The target is a DUF4198 domain-containing protein from Verrucomicrobiota, or possibly one domain of it: MGAVRVIKAPNESKPKVLETRLWAGKINDFAHYSCMMRFLWWLIAVLTAVPSAQAQWNIFAENLPPAGSWATYAIGRTDLNPPEQPSEIKLSVAEAGNVNGQPYVWLTVEPVRWLGSSNKAPLHFLVPKDIDRERASKLLQTSAEIVFSDPVKGSWYMLPEDVASLSQTAGYSTESSLVAEKIPKEKVKLGGKTYSCYRLKMDSVTVIDPPFVNKQTITMQGTVWRDDSTPFGVVQVKWIEQTIKGDKANGKQEKIIYLLNHGFDKTPATPFERGERYTIFRLLFNR

The starting design is a 64-residue minibinder: SLEEAALAVVRAIVAVSKAVKTGDPDDKREARRAIDRAQSQDYDDESQPRADELERTLRPFLNS

Co-folded model of the target and the binder:
């Protein structure tokens, strides 16, 4: 079923889920569309993982904890009836050494889903150890390398120039702001623990305007509760998310992320496979 | 380089899509220039047929 083309060149079997929806042409026209359809399919696959993930992960990257630190979070919706069971993610930081004489770390988020990935695939960002809010707001552009590390389906990585070319192609942009609220700290109780939090108002607009596909705009408006005694500082996030495709707004979704657990592991993280470099050239030319 | 060639092709795809969306003669001219720039790039033997196919596929969109 993954069957949709992942980042690798597809085997020559039939297209799968999204590819089937895009392949409405006649048999005689199929050969003429194959390169453009593969390009569009891959673009959609990355758009489901990377751009939307950036808006969620930027707030976790602002002040990174020491390597070995980890935290788990629940992610869910608060607007469903009956309630949906929240999913769980883990963020962790691992040693990476220096890049051009500057210390870097691996920020890992797992699992992250992209089109064709397994349900357990981690996403790794190679980021400056001293990253700040401004650079974290552009996490994809700030990363010296991004690794899509799928132990089942295969791994691949992008360098900054690959991210730049993808962003330009997809018409991807994001603007975000975090503004501290001038109110006293408040207690937030989660799982029998009490956190002393300050609040920030979060606003984000992400635009994805790929060729031959309707423009998509994703807005996020909400609140971040931070307690700097936690590894990533984030205790809870509540936001309203709206997606506009073309001129039509999809329904608003109410979402939450909240801290479940955190800790420190002195043992270095298990090495992950980087795989092959994935460039826009490989996408266009079926390599 | 082949990466520069790939970027030129991507820019042509984006420019053609814009021209189709707007119908603006200026955008059509810019799209034709972008296709020409992509055609002038150096491709290796494996990539040249695919680049030719993409560029051939793009031009008819501008003749509507």
């Amino acid at each position: 079923m993954g069957a949709v083309r992942v980042i690798k060149a597809p085997n020559e079997s039939k297209p799968k889920v999204l590819e089937t929806r895009l392949w409405a042409g006649k048999i005689n026209d199929f050969a003429h569309y194959s390169c453009m359809m593969r390009f569009l399919w891959w673009l959609i696959a990355v758009l489901t993982a990377v751009p939307s993930a950036q808006a969620q992960w930027n707030i976790f990257a602002e002040n990174l904890p020491p390597a070995g630190s980890w935290a788990t979070y629940a992610i869910g919706r608060t607007d469903l009836n009956p309630p949906e069971q929240p999913s769980e993610i883990k963020l962790s930081v691992a040693e990476a050494g220096n890049v051009n004489g500057q210390p870097y770390v691996w920020l890992t988020v797992e699992p992250v889903r992209w089109l064709g990935s397994s349900n357990k695939a981690p996403l790794h960002f190679l980021v400056p150890k001293d990253i700040d809010r401004e650079r974290a707001s552009k996490l994809l552009q700030t990363s010296a390398e991004i690794v899509f590390s799928d132990p089942v389906k295969g791994s691949w990585y992008m360098l900054p120039e690959d991210v730049a070319s993808l962003s330009q192609t997809a018409g991807y942009s994001t603007e975000s702001s975090l503004v501290a609220e001038k109110i006293p700290k408040e207690k937030v109780k989660l799982g029998g623990k009490t956190y002393s939090c300050y609040r920030l108002k979060m606003d984000s607009v992400t635009v994805i305007d790929p060729p031959f596909v309707n423009k998509q705009t994703i807005t996020m408006q909400g609140t971040v509760w931070r307690d700097d005694s936690t590894p990533f500082g984030v205790v809870q996030v509540k936001w309203i998310e709206q997606t506009i495709k073309g001129d039509k707004a999809n329904g608003k979704q109410e979402k939450i992320i909240y801290l479940l657990n955190h800790g420190f592991d002195k043992t270095p993280a298990t090495p992950f496979e980087r795989g092959e470099r994935y460039t826009i050239f490989r996408l266009l030319f079926n390599r | 380089s082949l990466e520069e060639a790939a970027l030129a092709v991507v820019r042509a795809i984006v420019a053609v899509s814009k021209a189709v969306k707007t119908g603006d003669p200026d955008d059509k001219r810019e799209a034709r220039r972008a296709i020409d720039r992509a055609q002038s790039q150096d491709y290796d033997d494996e990539s040249q047929p695919r680049a030719d196919e993409l560029e051939r596929t793009l031009r008819p969109f501008l003749n509507s």

The site is mostly hydrophobic. The binder's first helix lies across target residues I280, F281, L284 and F285, then runs past F39 to a target loop carrying D209, P211 and F212. Its third helix meets the target's C35, L284, F285 and F212, and the acidic loop just before that helix pairs with target R287.

Every structure and outcome here is computed, and none has been checked by experiment. Each design makes one replacement in the incumbent, the best binder so far.

The first design is S47->R, at a third-helix serine that rests against target F285. By the model, it is less likely to bind than the start. The variant has no reliable pose, so the arginine's contacts are unknown. A long, positive side chain may be awkward in a spot close to both F285 and R287 of the target.

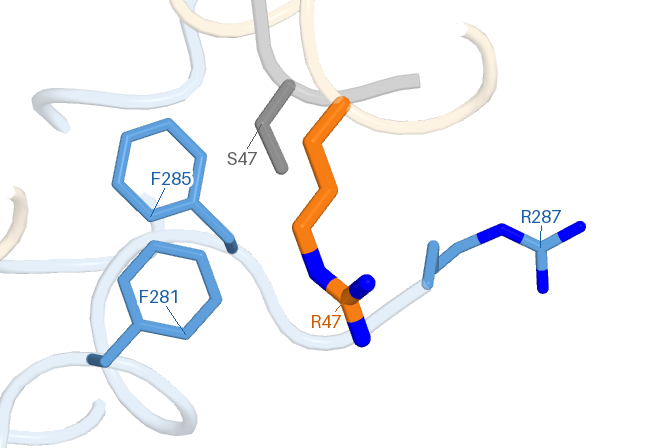
S47->R, with the old side chain in gray, the new one in orange and target residues F281, F285 and R287 in blue. Dashes in these pictures mark polar contacts in a single prediction; some don't hold up in repeat predictions, and the text doesn't count them.

L58->I changes a third-helix leucine that only grazes target M36 and F212. The result is expected to be a weaker binder, and it cannot be placed on the target with confidence. Such light contacts explain little, though isoleucine branches next to the backbone and generally suits a helix less well than leucine.

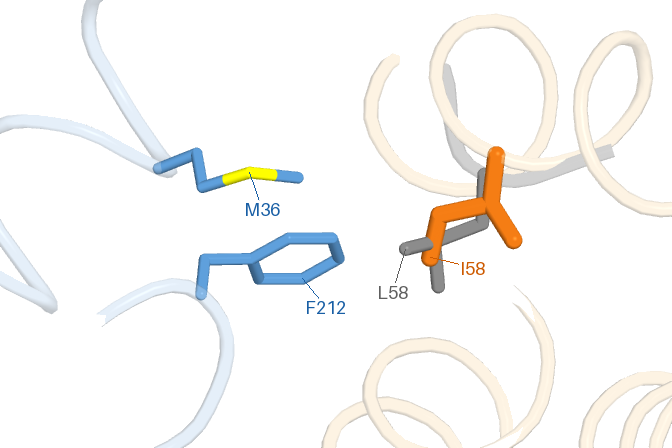
L58->I laid onto the incumbent's pose, beside target M36 and F212.

In the first helix, S17->T adds a methyl group to a serine that sits against target P211 and F212 and hydrogen bonds to the backbone of F212. The model finds this design less likely to bind and settles on no dependable arrangement. The serine's hydroxyl has to come close to the target backbone, and the added methyl may obstruct that approach.

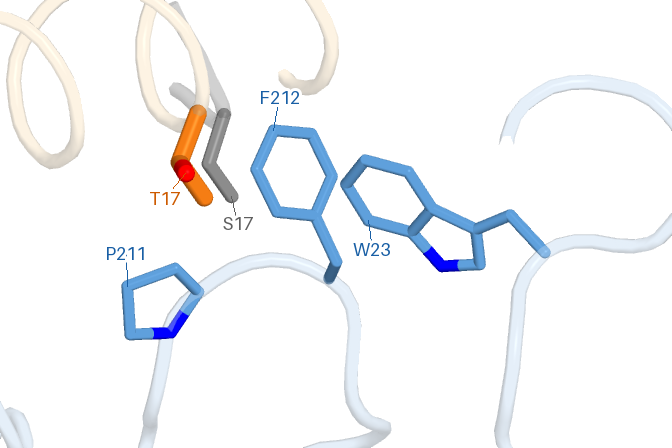
S17->T with target residues W23, P211 and F212.

One position earlier, V16->F puts an aromatic ring in place of a valine that just brushes target F212. A weaker binder is expected, so the starting design remains the incumbent. No trustworthy pose shows where the ring goes, but it could crowd the target loop that neighboring binder residues hold.

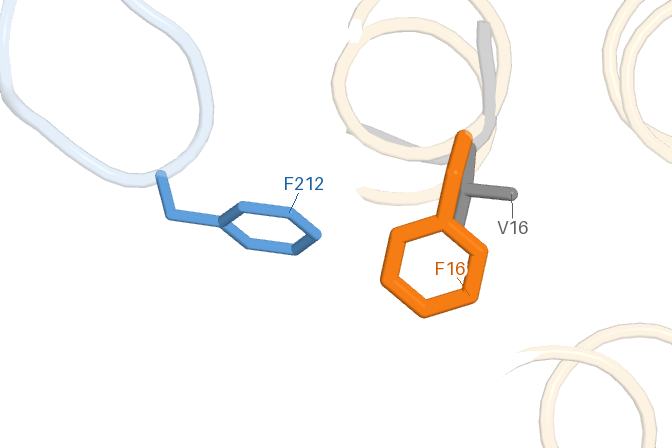
V16->F overlaid on the incumbent's pose, next to target F212.

V10->A trims a first-helix valine that touches target F39, T169 and I280. This design is far more likely to bind, by the model, and becomes the incumbent. Of those three partners, the alanine keeps only I280, so the contacts alone do not explain the gain. Valine may be a little too bulky for the helix to seat well, and alanine is also the better helix former. Touching more of the target need not mean fitting it better.

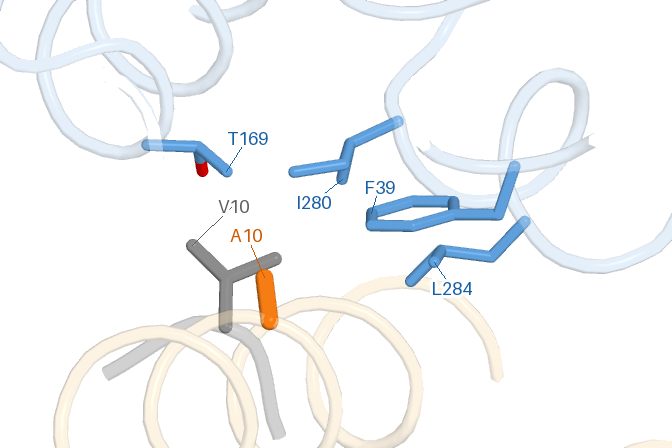
V10->A among target residues F39, T169, I280 and L284.

With A10 carried forward, V9->K replaces the adjacent valine, which leans on target L284. The design is expected to be a much weaker binder, and no convincing complex emerges. The likely cost is exchanging a compact hydrophobic contact for a charged group, which must shed water to approach a leucine that offers it no polar partner.

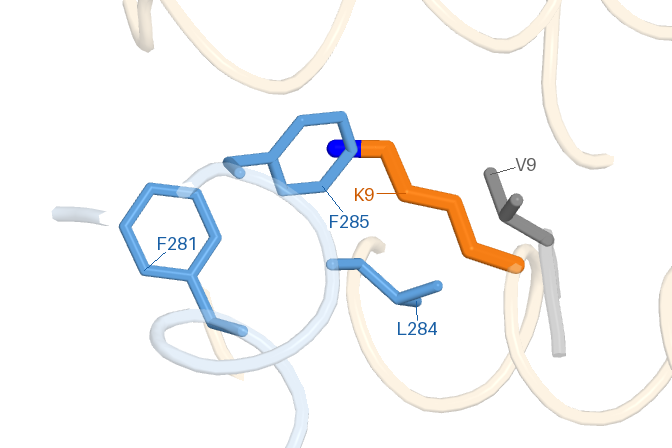
V9->K laid onto the incumbent's pose, with target F281, L284 and F285.

R50->V shortens a third-helix arginine that lies against target C35 and F285 and hydrogen bonds to the backbone of target L284. Binding becomes far less likely, by the model. The pose shifts, leaving the valine against target F281, F285 and R287. Binder F61 picks up target M36, but binder S47 loses a hydrogen bond to target R287 and binder A51 leaves F285. The arginine's reach and its backbone bond probably help hold the helix in register.

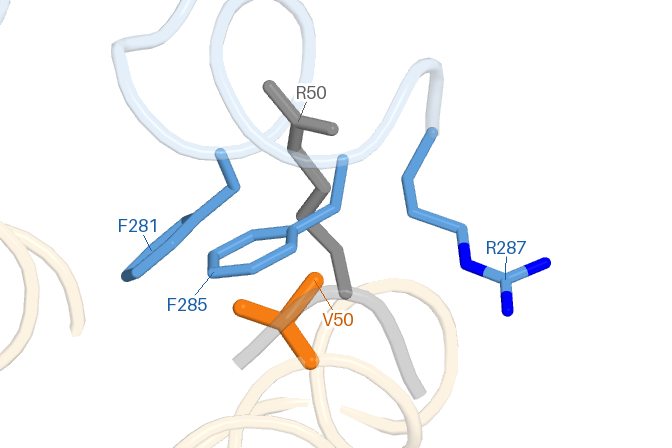
R50->V with target F281, F285 and R287, the old binder laid onto the new pose.

S47->W returns to the serine beside target F285, which in this incumbent also hydrogen bonds to target R287. The variant is expected to be a weaker binder. In a shifted pose, the tryptophan contacts target F281, F285 and R287, binder R50 bonds to the F285 backbone, and binder L54 meets target M36. Meanwhile the binder's loop lets go: Y43 loses F285, D44 its salt bridge to R287, and E46 its packing against R287. Together with the arginine result, this suggests that position 47 must stay small for the loop to reach the target.

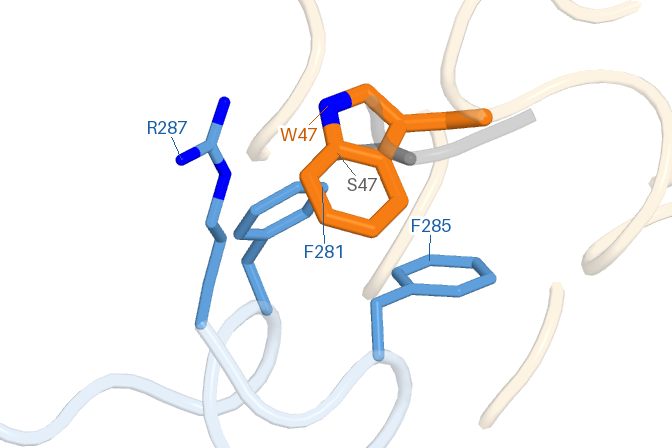
S47->W beside target residues F281, F285 and R287.

Within that loop, D44->Y replaces the aspartate that forms a salt bridge with target R287. The model makes this design much less likely to bind and gives it no secure placement. Tyrosine can stack against arginine, but it cannot supply the negative charge that appears to matter here.

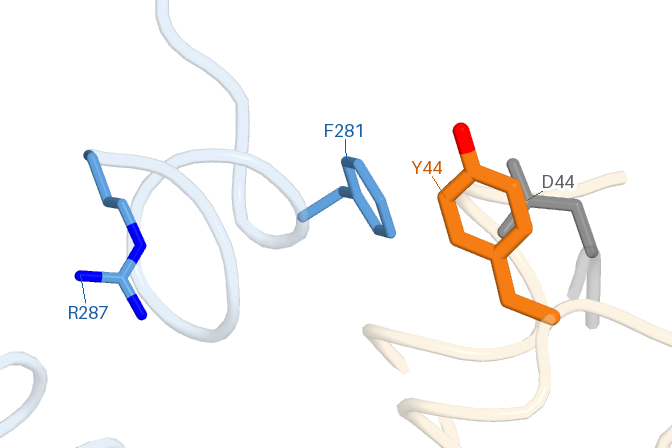
D44->Y with target residues F281 and R287.

P60->G swaps a third-helix proline that has no lasting contact with the target. By the model, the design is about as likely to bind as the incumbent, which stays. Glycine makes no consistent contact either, and the salt bridge from binder K21 to target D209 disappears. Neither the proline nor that bridge seems decisive.

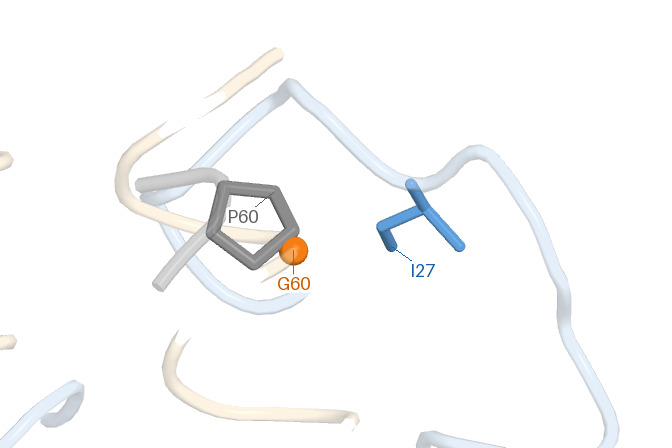
P60->G shown with target residue I27.

S17->E puts a longer, charged side chain where serine meets target P211 and F212 and bonds to the F212 backbone. A far weaker binder is expected, with no pose firm enough to interpret. Glutamate lacks the hydroxyl and would bring a charge up against two nonpolar rings. Since threonine also fares poorly, limited room is a plausible common cause.

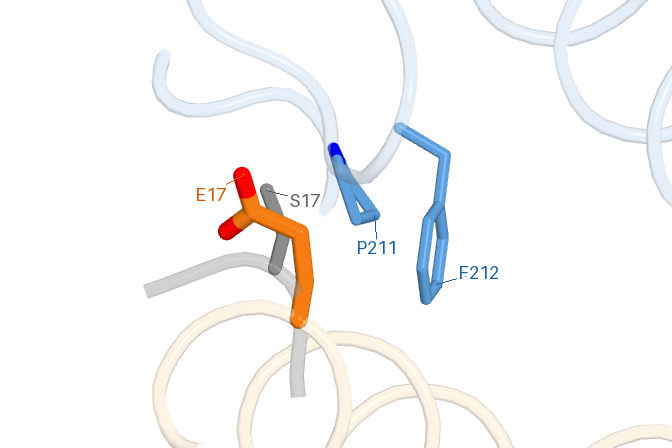
S17->E next to target P211 and F212.

L7->E introduces the same acid at a first-helix leucine that contacts target I280. This design is expected to bind about as strongly as the incumbent and is not carried forward. The glutamate still lies against I280 and adds a hydrogen bond to target S165. Binder V20 and K21 gain contact with target W23, and binder E3 no longer sits near the like charge of target D162. These apparent gains bring no clear benefit, perhaps because they only offset the loss of leucine's greasy surface.

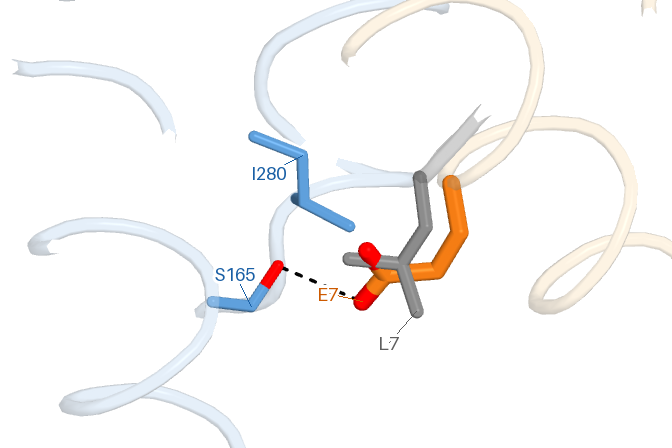
L7->E with target residues S165 and I280.

Back in the binder's loop, Y43->R replaces a tyrosine that rests on target F285. The design is far less likely to bind, by the model, and its position on the target is uncertain. Arginine may be a poor substitute for the tyrosine's particular fit, and it adds positive charge to a loop that engages target R287.

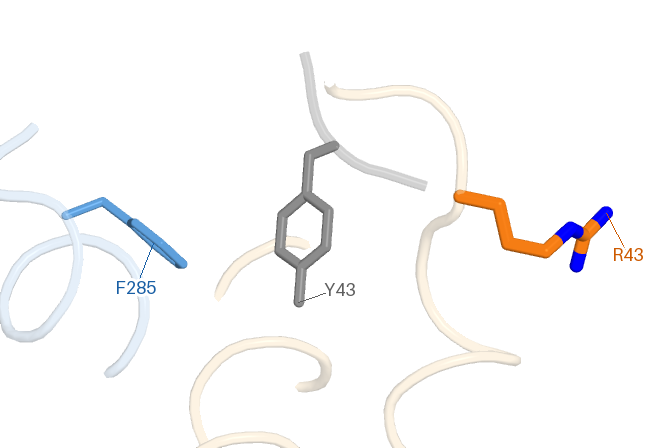
Y43->R overlaid on the incumbent's pose, beside target F285.

R50->I places a branched hydrophobic residue at the arginine that contacts target C35 and F285 and bonds to the target's L284 backbone. It is expected to be a much weaker binder, and no credible pose is found. Like valine, isoleucine is shorter than arginine, less comfortable in a helix and unable to make a side-chain hydrogen bond. Any of these could contribute to both results.

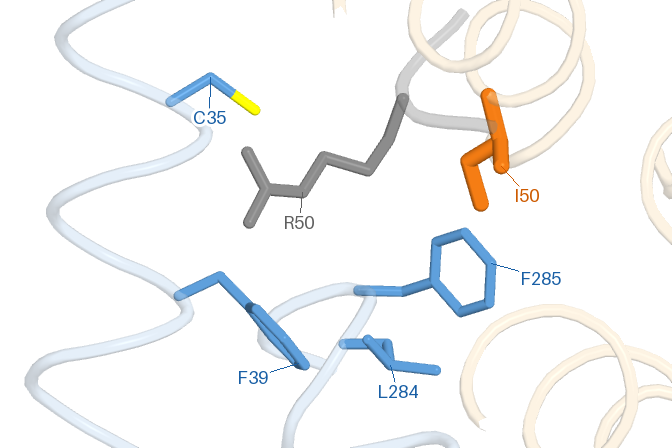
R50->I laid onto the incumbent's pose, with target C35, F39, L284 and F285.

Near the start of the first helix, E3->N removes a glutamate with mixed surroundings: it forms a salt bridge with target R277 but lies close to the negative target D162. The model rates this design more likely to bind, and it takes over as the incumbent. The asparagine only skims target T279, I280 and F281. Relief from charge repulsion plausibly outweighs the lost bridge.

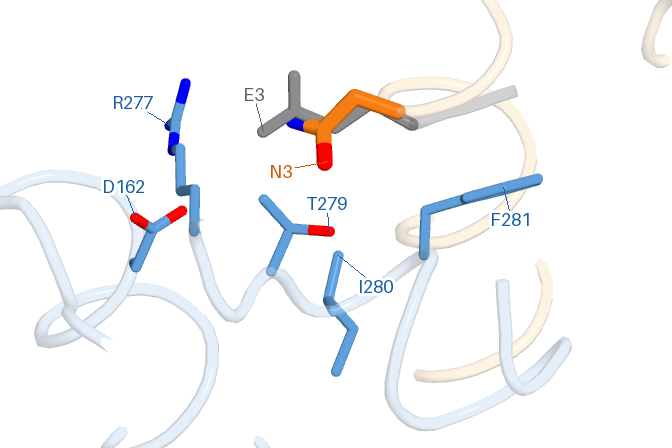
E3->N among target residues D162, R277, T279, I280 and F281.

On the binder now carrying N3 and A10, Y43->F removes just the hydroxyl from the tyrosine against target F285. The expected result is a far weaker binder, without a well-defined pose. The ring contact does not account for this, since phenylalanine keeps the ring. With arginine also disfavored, the position may need ring and hydroxyl together, perhaps to maintain the loop's shape.

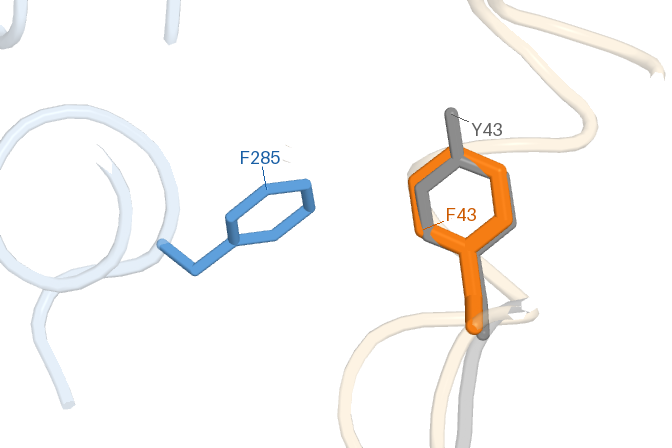
Y43->F laid onto the incumbent's pose, next to target F285.

L54->Y enlarges a third-helix leucine that, in this incumbent, touches target C35 and M36. The design is expected to be a stronger binder, and the replacement is kept. Tyrosine retains both contacts, reaches target L284 and hydrogen bonds to its backbone. The gain probably comes from a ring that covers hydrophobic surface while delivering a hydroxyl to a polar backbone group.

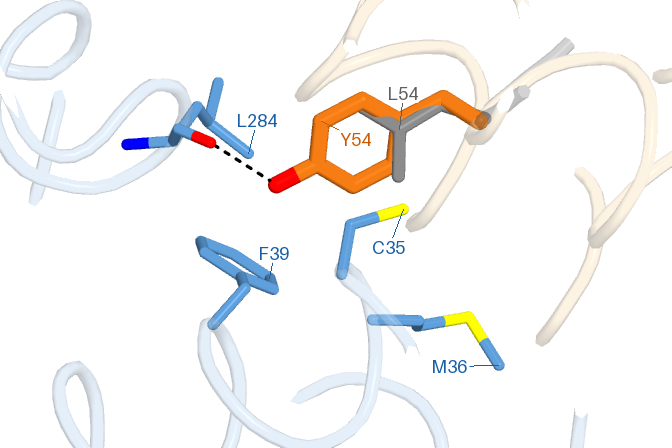
L54->Y with target residues C35, M36, F39 and L284.

The best design overall is E3->N + V10->A + L54->Y. Its interface is predicted with confidence, and by the model it is far more likely to bind than the start.

Its sequence is: SLNEAALAVARAIVAVSKAVKTGDPDDKREARRAIDRAQSQDYDDESQPRADEYERTLRPFLNS

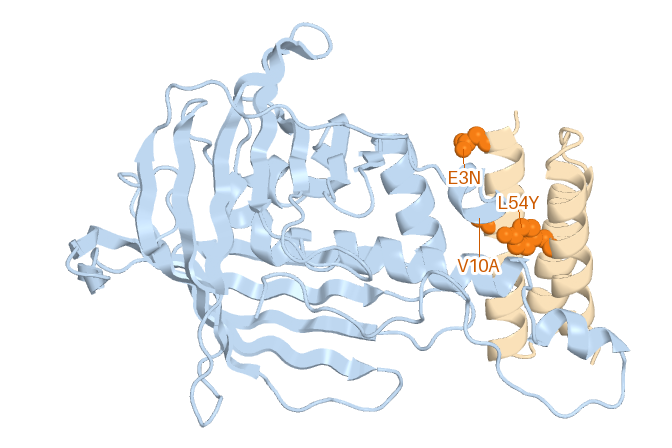
The whole final complex, with the target in pale blue, the binder in pale orange and the side chains that differ from the start as orange spheres.

Against this target, the predictions favor a close hydrophobic fit secured by a few precise polar contacts. On the binder's first helix, that means a small alanine at 10 against target I280, a nonpolar valine at 9 against target L284, and serine at 17 bonding to the backbone of target F212. Neutral asparagine is preferred to glutamate at 3, near target D162. Binder I13 and F61 also contact F212 in the model, though neither is varied here.

In the binder's loop and third helix, the predictions favor tyrosine at 43 on target F285, aspartate at 44 paired with target R287, and a small serine at 47. Arginine at 50 spans target C35 and F285, while tyrosine at 54 combines packing with a bond to the target's L284 backbone. Binder positions 7 and 60 tolerate the replacements tried. The changes to avoid, by the model, are extra bulk at 16, 17 or 47, lysine at 9, branching next to the backbone at 10, 50 or 58, and loss of the tyrosine at 43 or the acid at 44.